# Reading the interface of a minibinder for an archaeal Tfx protein

The binder covers a patch of helices and loops on an archaeal Tfx family DNA-binding protein, where hydrophobic side chains lie among charged, mostly basic ones. All structures here are predictions, and every verdict on binding is computed from their interfaces rather than measured.

Target sequence: MIFEHEEGAEKMDDSERSDTEAEGSSYSFLTKRQLAVLQMRHQGLSQQDVADRLGTTRSNISILEKRAHKNIARAQRTVQQWMMIRAPISLFVKEGTDVFDIPRMIFAAADEMGIKLHVTSMDILVQLRRNEPRLFHKRVLGRDVRIYMKENGETMVEVAE

Starting binder: NEEDEYAVEFSLSDAPHYVDAAEQAKRRKGYSESRLRRSLIRLLKVFGVPEDFAKKLVRRTMKLFRERNR

Predicted structure:
Amino acid sequence: MIFEHEEGAEKMDDSERSDTEAEGSSYSFLTKRQLAVLQMRHQGLSQQDVADRLGTTRSNISILEKRAHKNIARAQRTVQQWMMIRAPISLFVKEGTDVFDIPRMIFAAADEMGIKLHVTSMDILVQLRRNEPRLFHKRVLGRDVRIYMKENGETMVEVAE
Amino acid sequence: NEEDEYAVEFSLSDAPHYVDAAEQAKRRKGYSESRLRRSLIRLLKVFGVPEDFAKKLVRRTMKLFRERNR
């Protein structure tokens, strides 16, 4: 009896990914080339420097970098959507709400859900500012938002349309 | 200035808010004077508060914290 597995490269290519993705990572939206470009750019190399190292043109590096950032943005939106679906704490906050009232509202919502948060009001405000830098005008929310929070204190903000 | 449109105004009268936050955290696990100071400095940096004013606000906050926790 002869037993043979055909799992080689064909199975990886048969996944839900494009041919371009097959070069880099089995389970990432970034191809290997896109990842290399991003790493070198993060290190401070110009697009021309990266092109020289990879044996290609600056124009090709520009295209790869643009595609990489588009893939990153798409992945970030996907994770955001999943987190919003799973978030045990969510609340709607009206335009005009004072910045210091927002953490109190979050803790109140957590208490209603029986969730003990291990972050402080200051931690929450830092996350809000980092997630949405243009959220506040002076001391108040500049627009209606939905705030989502996981039990570990990780927050996300969705601007109401 | 476009950045000024989104700036958050901070006041020395905000100090009680930070002390309240520290006292809330203290109930769950000890929240030292040093942790309050570090957390507040981080917050003010993230919000872009000018250094001179940030120092005044930190001093006011730490004074109030010590007064409440004597």
């Amino acid at each position: 009896m002869i037993f043979e597995h055909e799992e080689g490269a064909e199975k990886m290519d048969d996944s839900e990914r494009s041919d371009t993705e097959a070069e880099g990572s089995s389970y990432s939206f970034l191809t290997k080339r896109q990842l290399a470009v991003l790493q070198m750019r993060h290190q401070g190399l110009s697009q021309q420097d990266v092109a020289d190292r990879l044996g290609t043109t600056r124009s090709n590096i520009s295209i790869l970098e643009k595609r990489a950032h588009k893939n990153i943005a798409r992945a970030q939106r996907t994770v955001q959507q999943w987190m919003m679906i799973r978030a045990p704490i969510s609340l709607f906050v009206k335009e005009g709400t004072d910045v210091f009232d927002i953490p109190r509202m979050i803790f109140a919502a957590a208490d209603e859900m029986g969730i003990k948060l291990h972050v402080t009001s200051m931690d929450i405000l830092v996350q809000l500012r980092r997630n949405e830098p243009r959220l506040f005008h002076k001391r108040v929310l500049g627009r209606d938002v939905r705030i989502y929070m996981k039990e570990n204190g990780e927050t996300m903000v969705e601007v109401a349309e | 200035n476009e950045e000024d449109e989104y700036a958050v105004e901070f006041s020395l009268s905000d100090a009680p808010h930070y002390v309240d936050a520290a006292e809330q955290a203290k109930r769950r696990k000890g929240y030292s004077e040093s942790r309050l100071r570090r957390s507040l400095i981080r917050l003010l940096k993230v919000f872009g508060v000018p250094e001179d004013f940030a120092k005044k606000l930190v001093r006011r906050t730490m004074k109030l914290f010590r007064e409440r926790n004597r």

The helical binder has 70 residues, so every higher residue number below belongs to the target. Each variant is built on the reference, meaning the best design so far, and compared with it.

## 1. p.Thr61Ser

Problem: Binder Thr61, in helix 4, has no steady contact with the target. What happens when serine replaces it?

Solution: The predicted effect is strongly negative, and the binder cannot be placed reliably. Contacts do not explain this, and the starting design remains the reference.

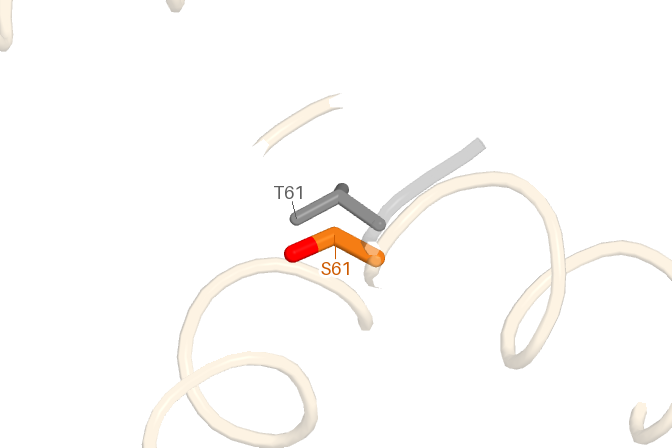
p.Thr61Ser on the earlier pose, with the old side chain gray and the new one orange; target residues, elsewhere blue, are too distant to draw. Each close-up shows one of several predicted models, with close polar atoms joined by dashes; the text goes by what most predictions agree on, which may be fewer bonds.

## 2. p.Tyr18Arg + p.Leu40Ile

Problem: Tyr18 in helix 2 rests against target Phe100 and Met122, while Leu40 in helix 3 grazes Met122. How do arginine and isoleucine fare?

Solution: The pair has a large negative predicted effect. No dependable binding mode emerges, perhaps because a charge replaces a ring on hydrophobic surface, though either mutation could be responsible.

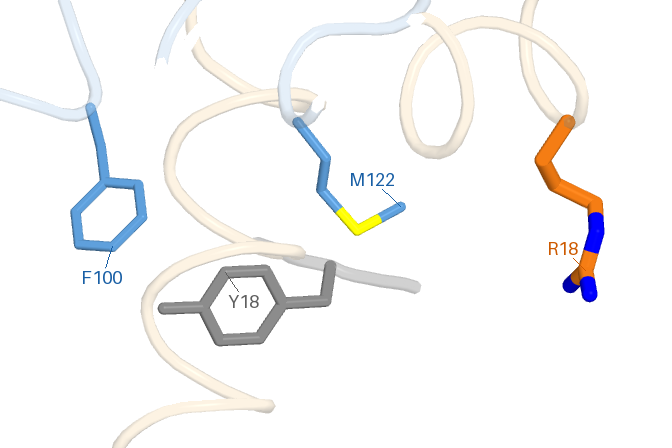
p.Tyr18Arg on the earlier pose, beside target Phe100 and Met122.

## 3. p.Glu9Asp + p.Tyr31Lys

Problem: Glu9 in helix 1 holds target Lys138 through packing, a salt bridge and a backbone hydrogen bond. Loop residue Tyr31 covers Thr120 and Met122. What do a shorter acid and a lysine do?

Solution: Their predicted effect is strongly negative, leaving the binder's position uncertain. Reduced reach or lost aromatic packing could be the cause.

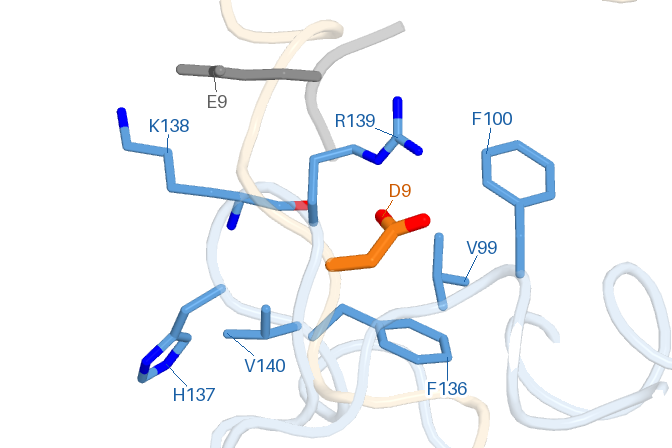
p.Glu9Asp on the earlier pose, near target residues including Lys138 and Arg139.

## 4. p.Tyr6Glu

Problem: Tyr6 in helix 1 lies against target Arg134 and His137, and its backbone hydrogen-bonds to Arg129. What follows from trading the ring for an acid?

Solution: The predicted effect is positive, making this the reference. Glu6 contacts Lys138, and binder Gln24 and Ala25 gain packing on Thr120, although several helix 1 contacts disappear. The binder may be settling into a better position overall.

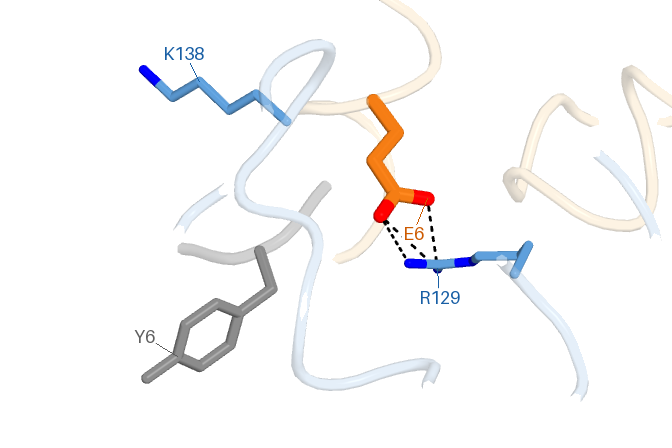
p.Tyr6Glu with target Arg129 and Lys138, the old binder overlaid on the new pose.

## 5. p.Glu9Lys + p.Leu43Ile

Problem: Glu9 now touches target Lys138 and hydrogen-bonds with Arg139, while Leu43 in helix 3 sits on Leu125 and Val126. What comes of reversing one's charge and moving the other's branch point?

Solution: A large negative effect is predicted, with no reliable complex. Lysine may be repelled by the basic loop, or isoleucine may fit poorly.

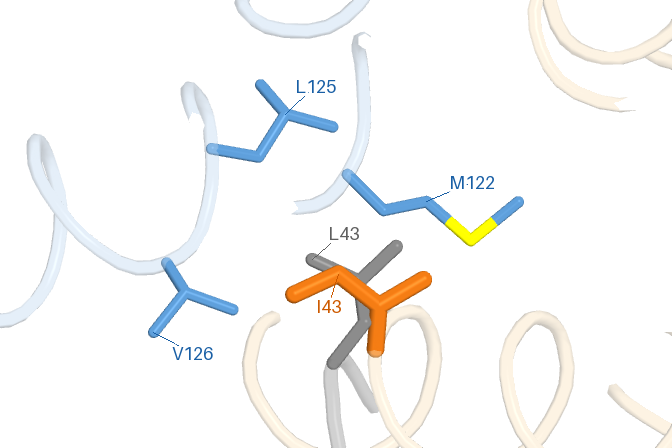
p.Leu43Ile with target Met122, Leu125 and Val126.

## 6. p.Ala21Trp + p.Leu43Phe

Problem: Ala21 in helix 2 only just reaches target Met122, and Leu43 meets Leu125 and Val126. How does the interface respond to two aromatic side chains?

Solution: The predicted effect is positive, and both enter the reference. Trp21 packs against Thr120 and Met122 and hydrogen-bonds to Thr120, while Phe43 spans Met122, Leu125 and Val126. The rings probably fill space around Met122, but neither can be credited alone.

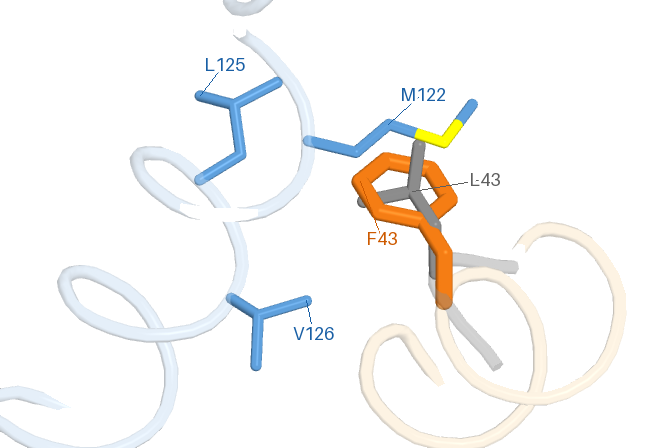
p.Leu43Phe with target Met122, Leu125 and Val126.

## 7. p.Asp14Glu + p.Val46Gln

Problem: Asp14 in helix 2 touches target Phe100 and forms a salt bridge with Arg139. Val46 in helix 3 contacts Val126, Arg129 and Arg130. What if both grow longer?

Solution: Together they have a strongly negative predicted effect, and docking becomes uncertain. Glutamate might misalign the salt bridge, or polar glutamine might spoil valine's packing.

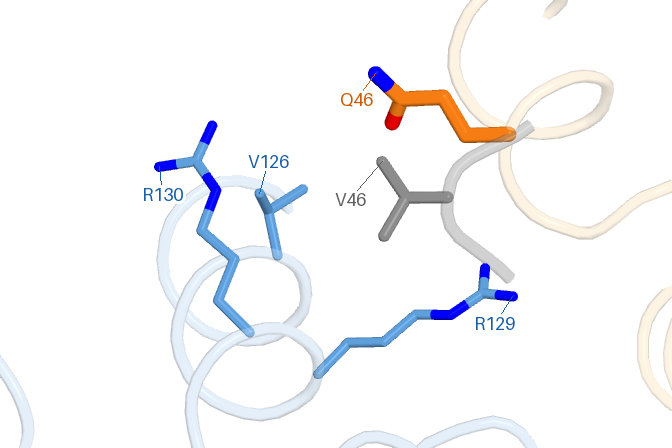
p.Val46Gln with target Val126, Arg129 and Arg130.

## 8. p.Phe47Gln

Problem: Phe47 in helix 3 nestles among target Leu125, Arg129 and Phe136. How does an amide compare?

Solution: The predicted effect is strongly negative. Gln47 hydrogen-bonds to Arg129, but this apparently cannot replace the ring's hydrophobic contacts.

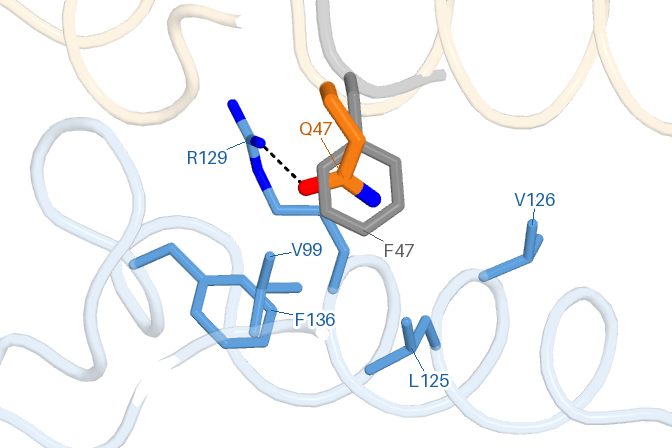
p.Phe47Gln among target residues including Leu125, Arg129 and Phe136.

## 9. p.His17Tyr + p.Ala25Gln

Problem: In helix 2, His17 leans on target Phe100 and Ala25 brushes Thr120. What do larger side chains bring?

Solution: They bring a large negative predicted effect and no trustworthy placement. Crowding at either site is a possible cause.

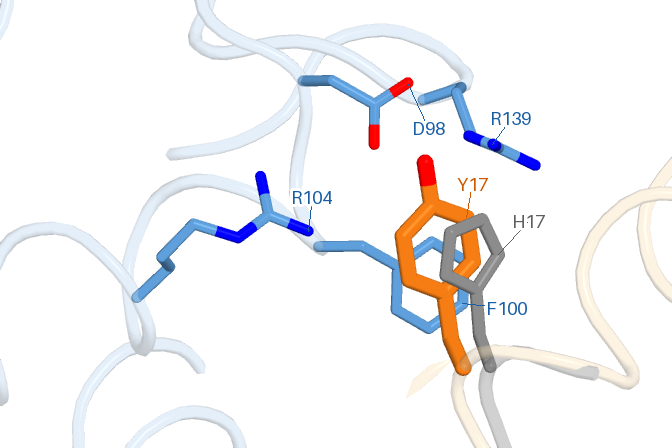
p.His17Tyr on the earlier pose, with target Asp98, Phe100, Arg104 and Arg139.

## 10. p.His17Lys

Problem: His17 still contacts target Phe100. What happens with a flexible, positively charged lysine?

Solution: A positive predicted effect makes this the reference. Lys17 keeps the Phe100 contact, despite the nearby like charge of Arg139. The benefit may be indirect: binder Glu9 regains its Lys138 salt bridge and Trp21 reaches Phe100, although Phe10 leaves Val99 and Phe100.

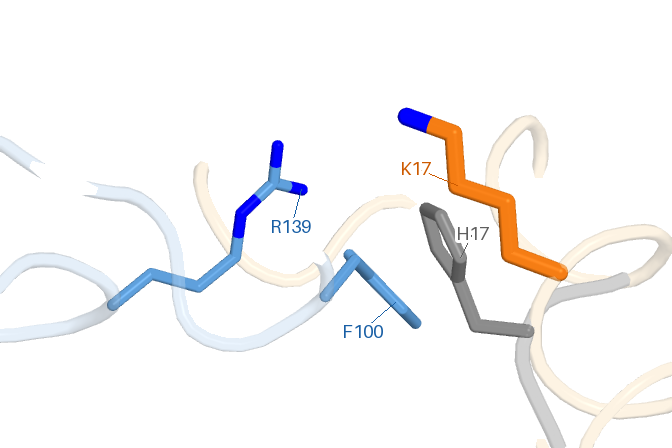
p.His17Lys with target Phe100 and Arg139.

## 11. p.Arg28Glu + p.Phe47Tyr

Problem: Arg28 in helix 2 lies on target Phe107 and hydrogen-bonds to the Leu117 backbone. Phe47 touches Val99, Leu125, Arg129 and Phe136. What do a charge reversal and an added hydroxyl do?

Solution: Their predicted effect is strongly negative. Glu28 has no stable contact, whereas Tyr47 keeps the ring's partners and hydrogen-bonds to the Leu125 backbone. This suggests that losing arginine is costly, without clearing tyrosine.

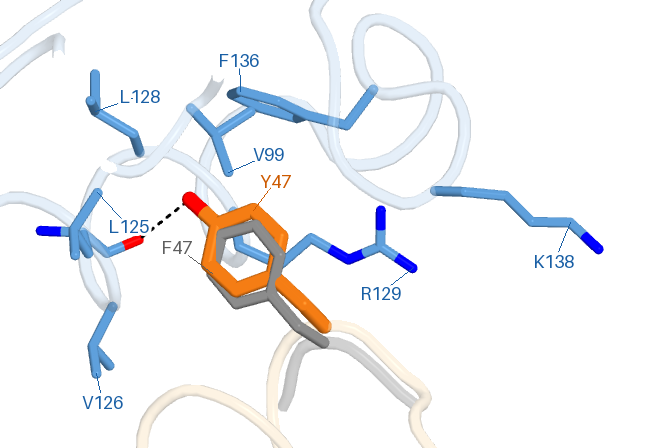
p.Phe47Tyr among target residues including Val99, Leu125, Arg129 and Phe136.

## 12. p.Ser39Ala

Problem: Ser39 in helix 3 sits against target Met122. Does its hydroxyl matter?

Solution: The predicted effect is about neutral, and the reference keeps serine. Alanine also touches Met122, so the hydroxyl seems dispensable.

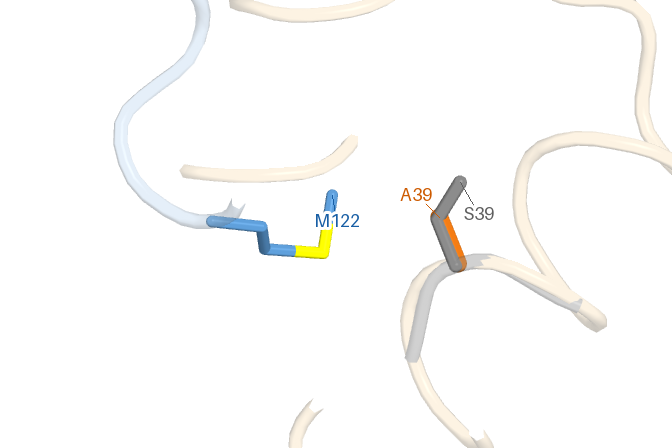
p.Ser39Ala with target Met122.

## 13. p.Phe47Gln

Problem: With Lys17 in the reference, Phe47 contacts target Val99, Leu125, Arg129 and Phe136. How does glutamine fare in this setting?

Solution: Again the predicted effect is strongly negative, now without a credible bound arrangement. This hydrophobic patch appears to need the packing that the ring supplies.

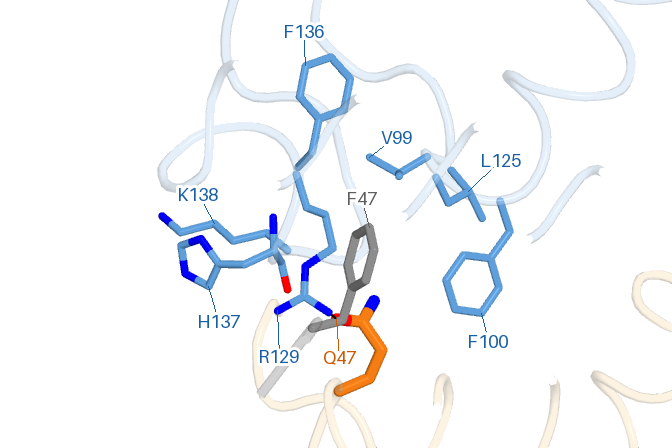
p.Phe47Gln near target residues including Val99, Leu125 and Phe136.

## 14. p.Arg42Ile

Problem: Arg42 in helix 3 forms a salt bridge with target Asp123. What if it becomes hydrophobic?

Solution: With a roughly neutral predicted effect, the mutation is not kept. Ile42 only skims Val126 and Arg130, suggesting that the lost bridge contributes little.

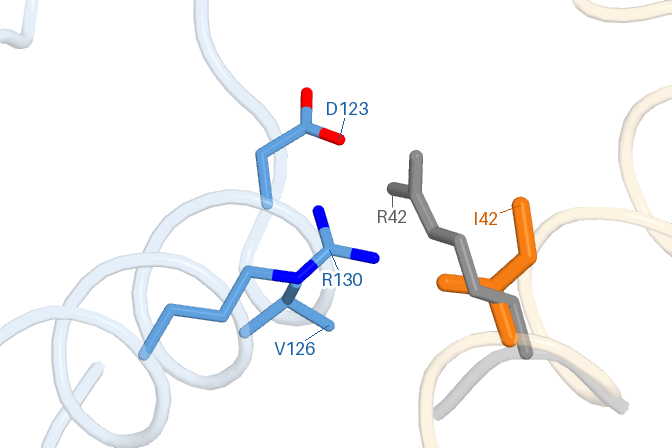
p.Arg42Ile with target Asp123, Val126 and Arg130.

## 15. p.Glu9Asp

Problem: Glu9 packs and pairs its charge with target Lys138, and its backbone hydrogen-bonds to Arg139. What does shortening it do by itself?

Solution: The predicted effect is essentially neutral, and Glu9 stays. Asp9 retains only the packing, so this bridge also seems optional. That casts suspicion on p.Tyr31Lys in variant 3, although the reference has since changed.

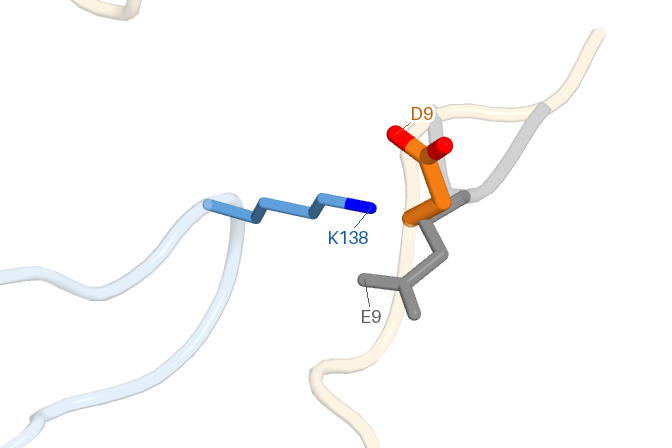
p.Glu9Asp with target Lys138.

## 16. p.Glu2Ile + p.Glu6Tyr

Problem: Neither of these helix 1 glutamates now contacts the target consistently. What follows from introducing isoleucine and restoring tyrosine?

Solution: A negative effect is predicted. Ile2 makes no lasting contact, while Tyr6 recovers Arg129, Arg134 and His137. Elsewhere, binder Phe47 loses Val99, and Glu9 and Phe10 lose Arg139. Tyrosine may favor a poorer arrangement, though Ile2 could contribute.

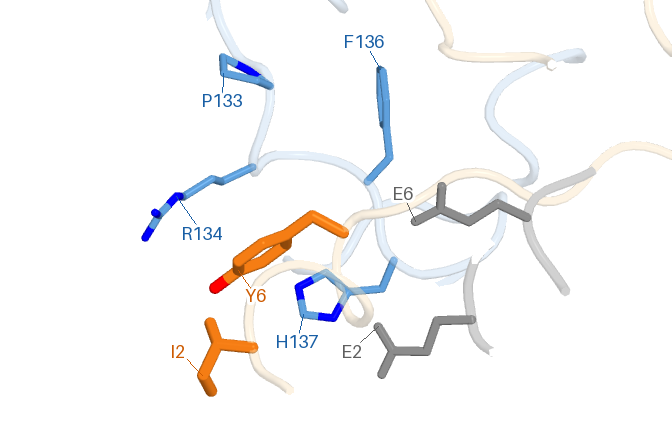
p.Glu2Ile + p.Glu6Tyr with target Pro133, Arg134, Phe136 and His137, the old binder overlaid on the new pose.

## 17. p.Asp14Ser

Problem: Asp14 touches target Phe100 and forms a salt bridge with Arg139. Does its charge matter?

Solution: The predicted effect is strongly negative. Ser14 keeps Phe100 but loses the bridge, and binder Glu9 releases Lys138 and Arg139. The acid probably helps anchor the binder to this basic loop.

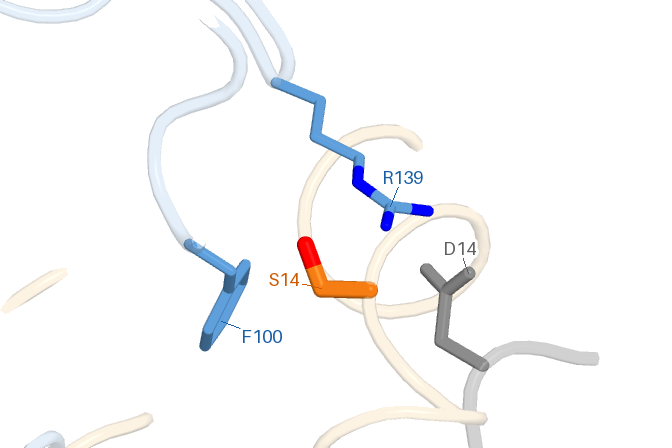
p.Asp14Ser with target Phe100 and Arg139, the old binder overlaid on the new pose.

## 18. p.Glu6Gly

Problem: Glu6 has no regular partner on the target. What happens without its side chain?

Solution: The predicted effect is close to neutral, so the reference stands. Gly6 also lacks steady contacts, suggesting that variant 4 owes more to removing tyrosine than to adding an acid.

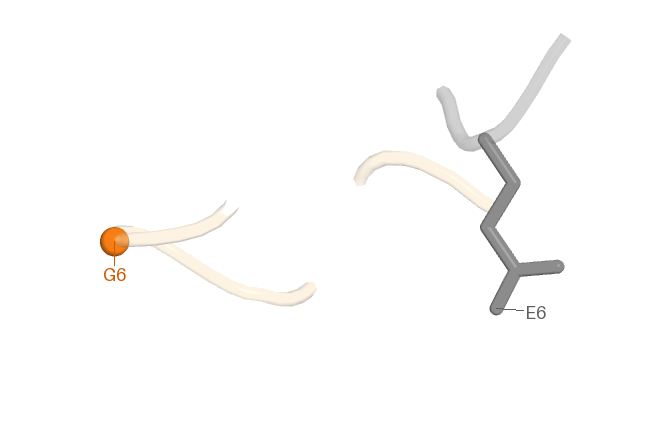
p.Glu6Gly, with the old binder overlaid on the new pose and no target residue close enough to draw.

## What the predictions favor

The best design carries p.Tyr6Glu + p.His17Lys + p.Ala21Trp + p.Leu43Phe. Their combined predicted effect is strongly positive relative to the start, and the interface is modelled with confidence.

Final binder: NEEDEEAVEFSLSDAPKYVDWAEQAKRRKGYSESRLRRSLIRFLKVFGVPEDFAKKLVRRTMKLFRERNR

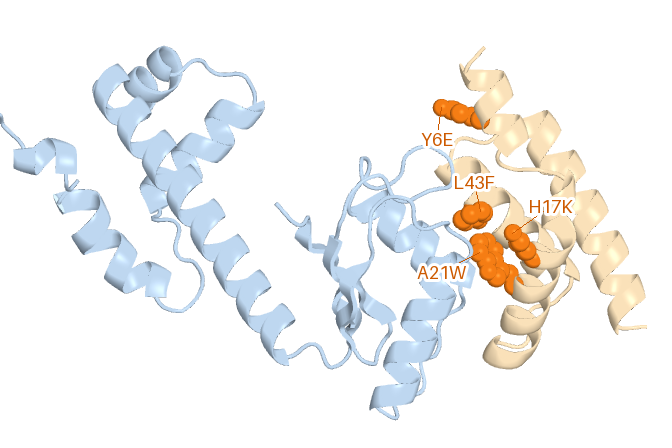
The final complex, with the target pale blue, the binder pale orange and side chains that differ from the start as orange spheres.

The predictions favor an aromatic center on binder helices 2 and 3. Phe47 covers target Val99, Leu125 and Phe136, while Trp21 and Phe43, supported only as a pair, cover Phe100, Met122, Leu125 and Val126. At the rim, they favor an acid at position 14 facing Arg139, and lysine over histidine at 17. Tyr18, Arg28 and Val46 seem worth preserving, though each is changed only alongside another mutation.

There appears to be room for alanine at 39, isoleucine at 42, aspartate at 9 and glycine at 6. The predictions argue against polar glutamine at 47, losing the charge at 14 and, probably, tyrosine at 6. They also disfavor serine at 61, even though that position makes no steady contact with the target.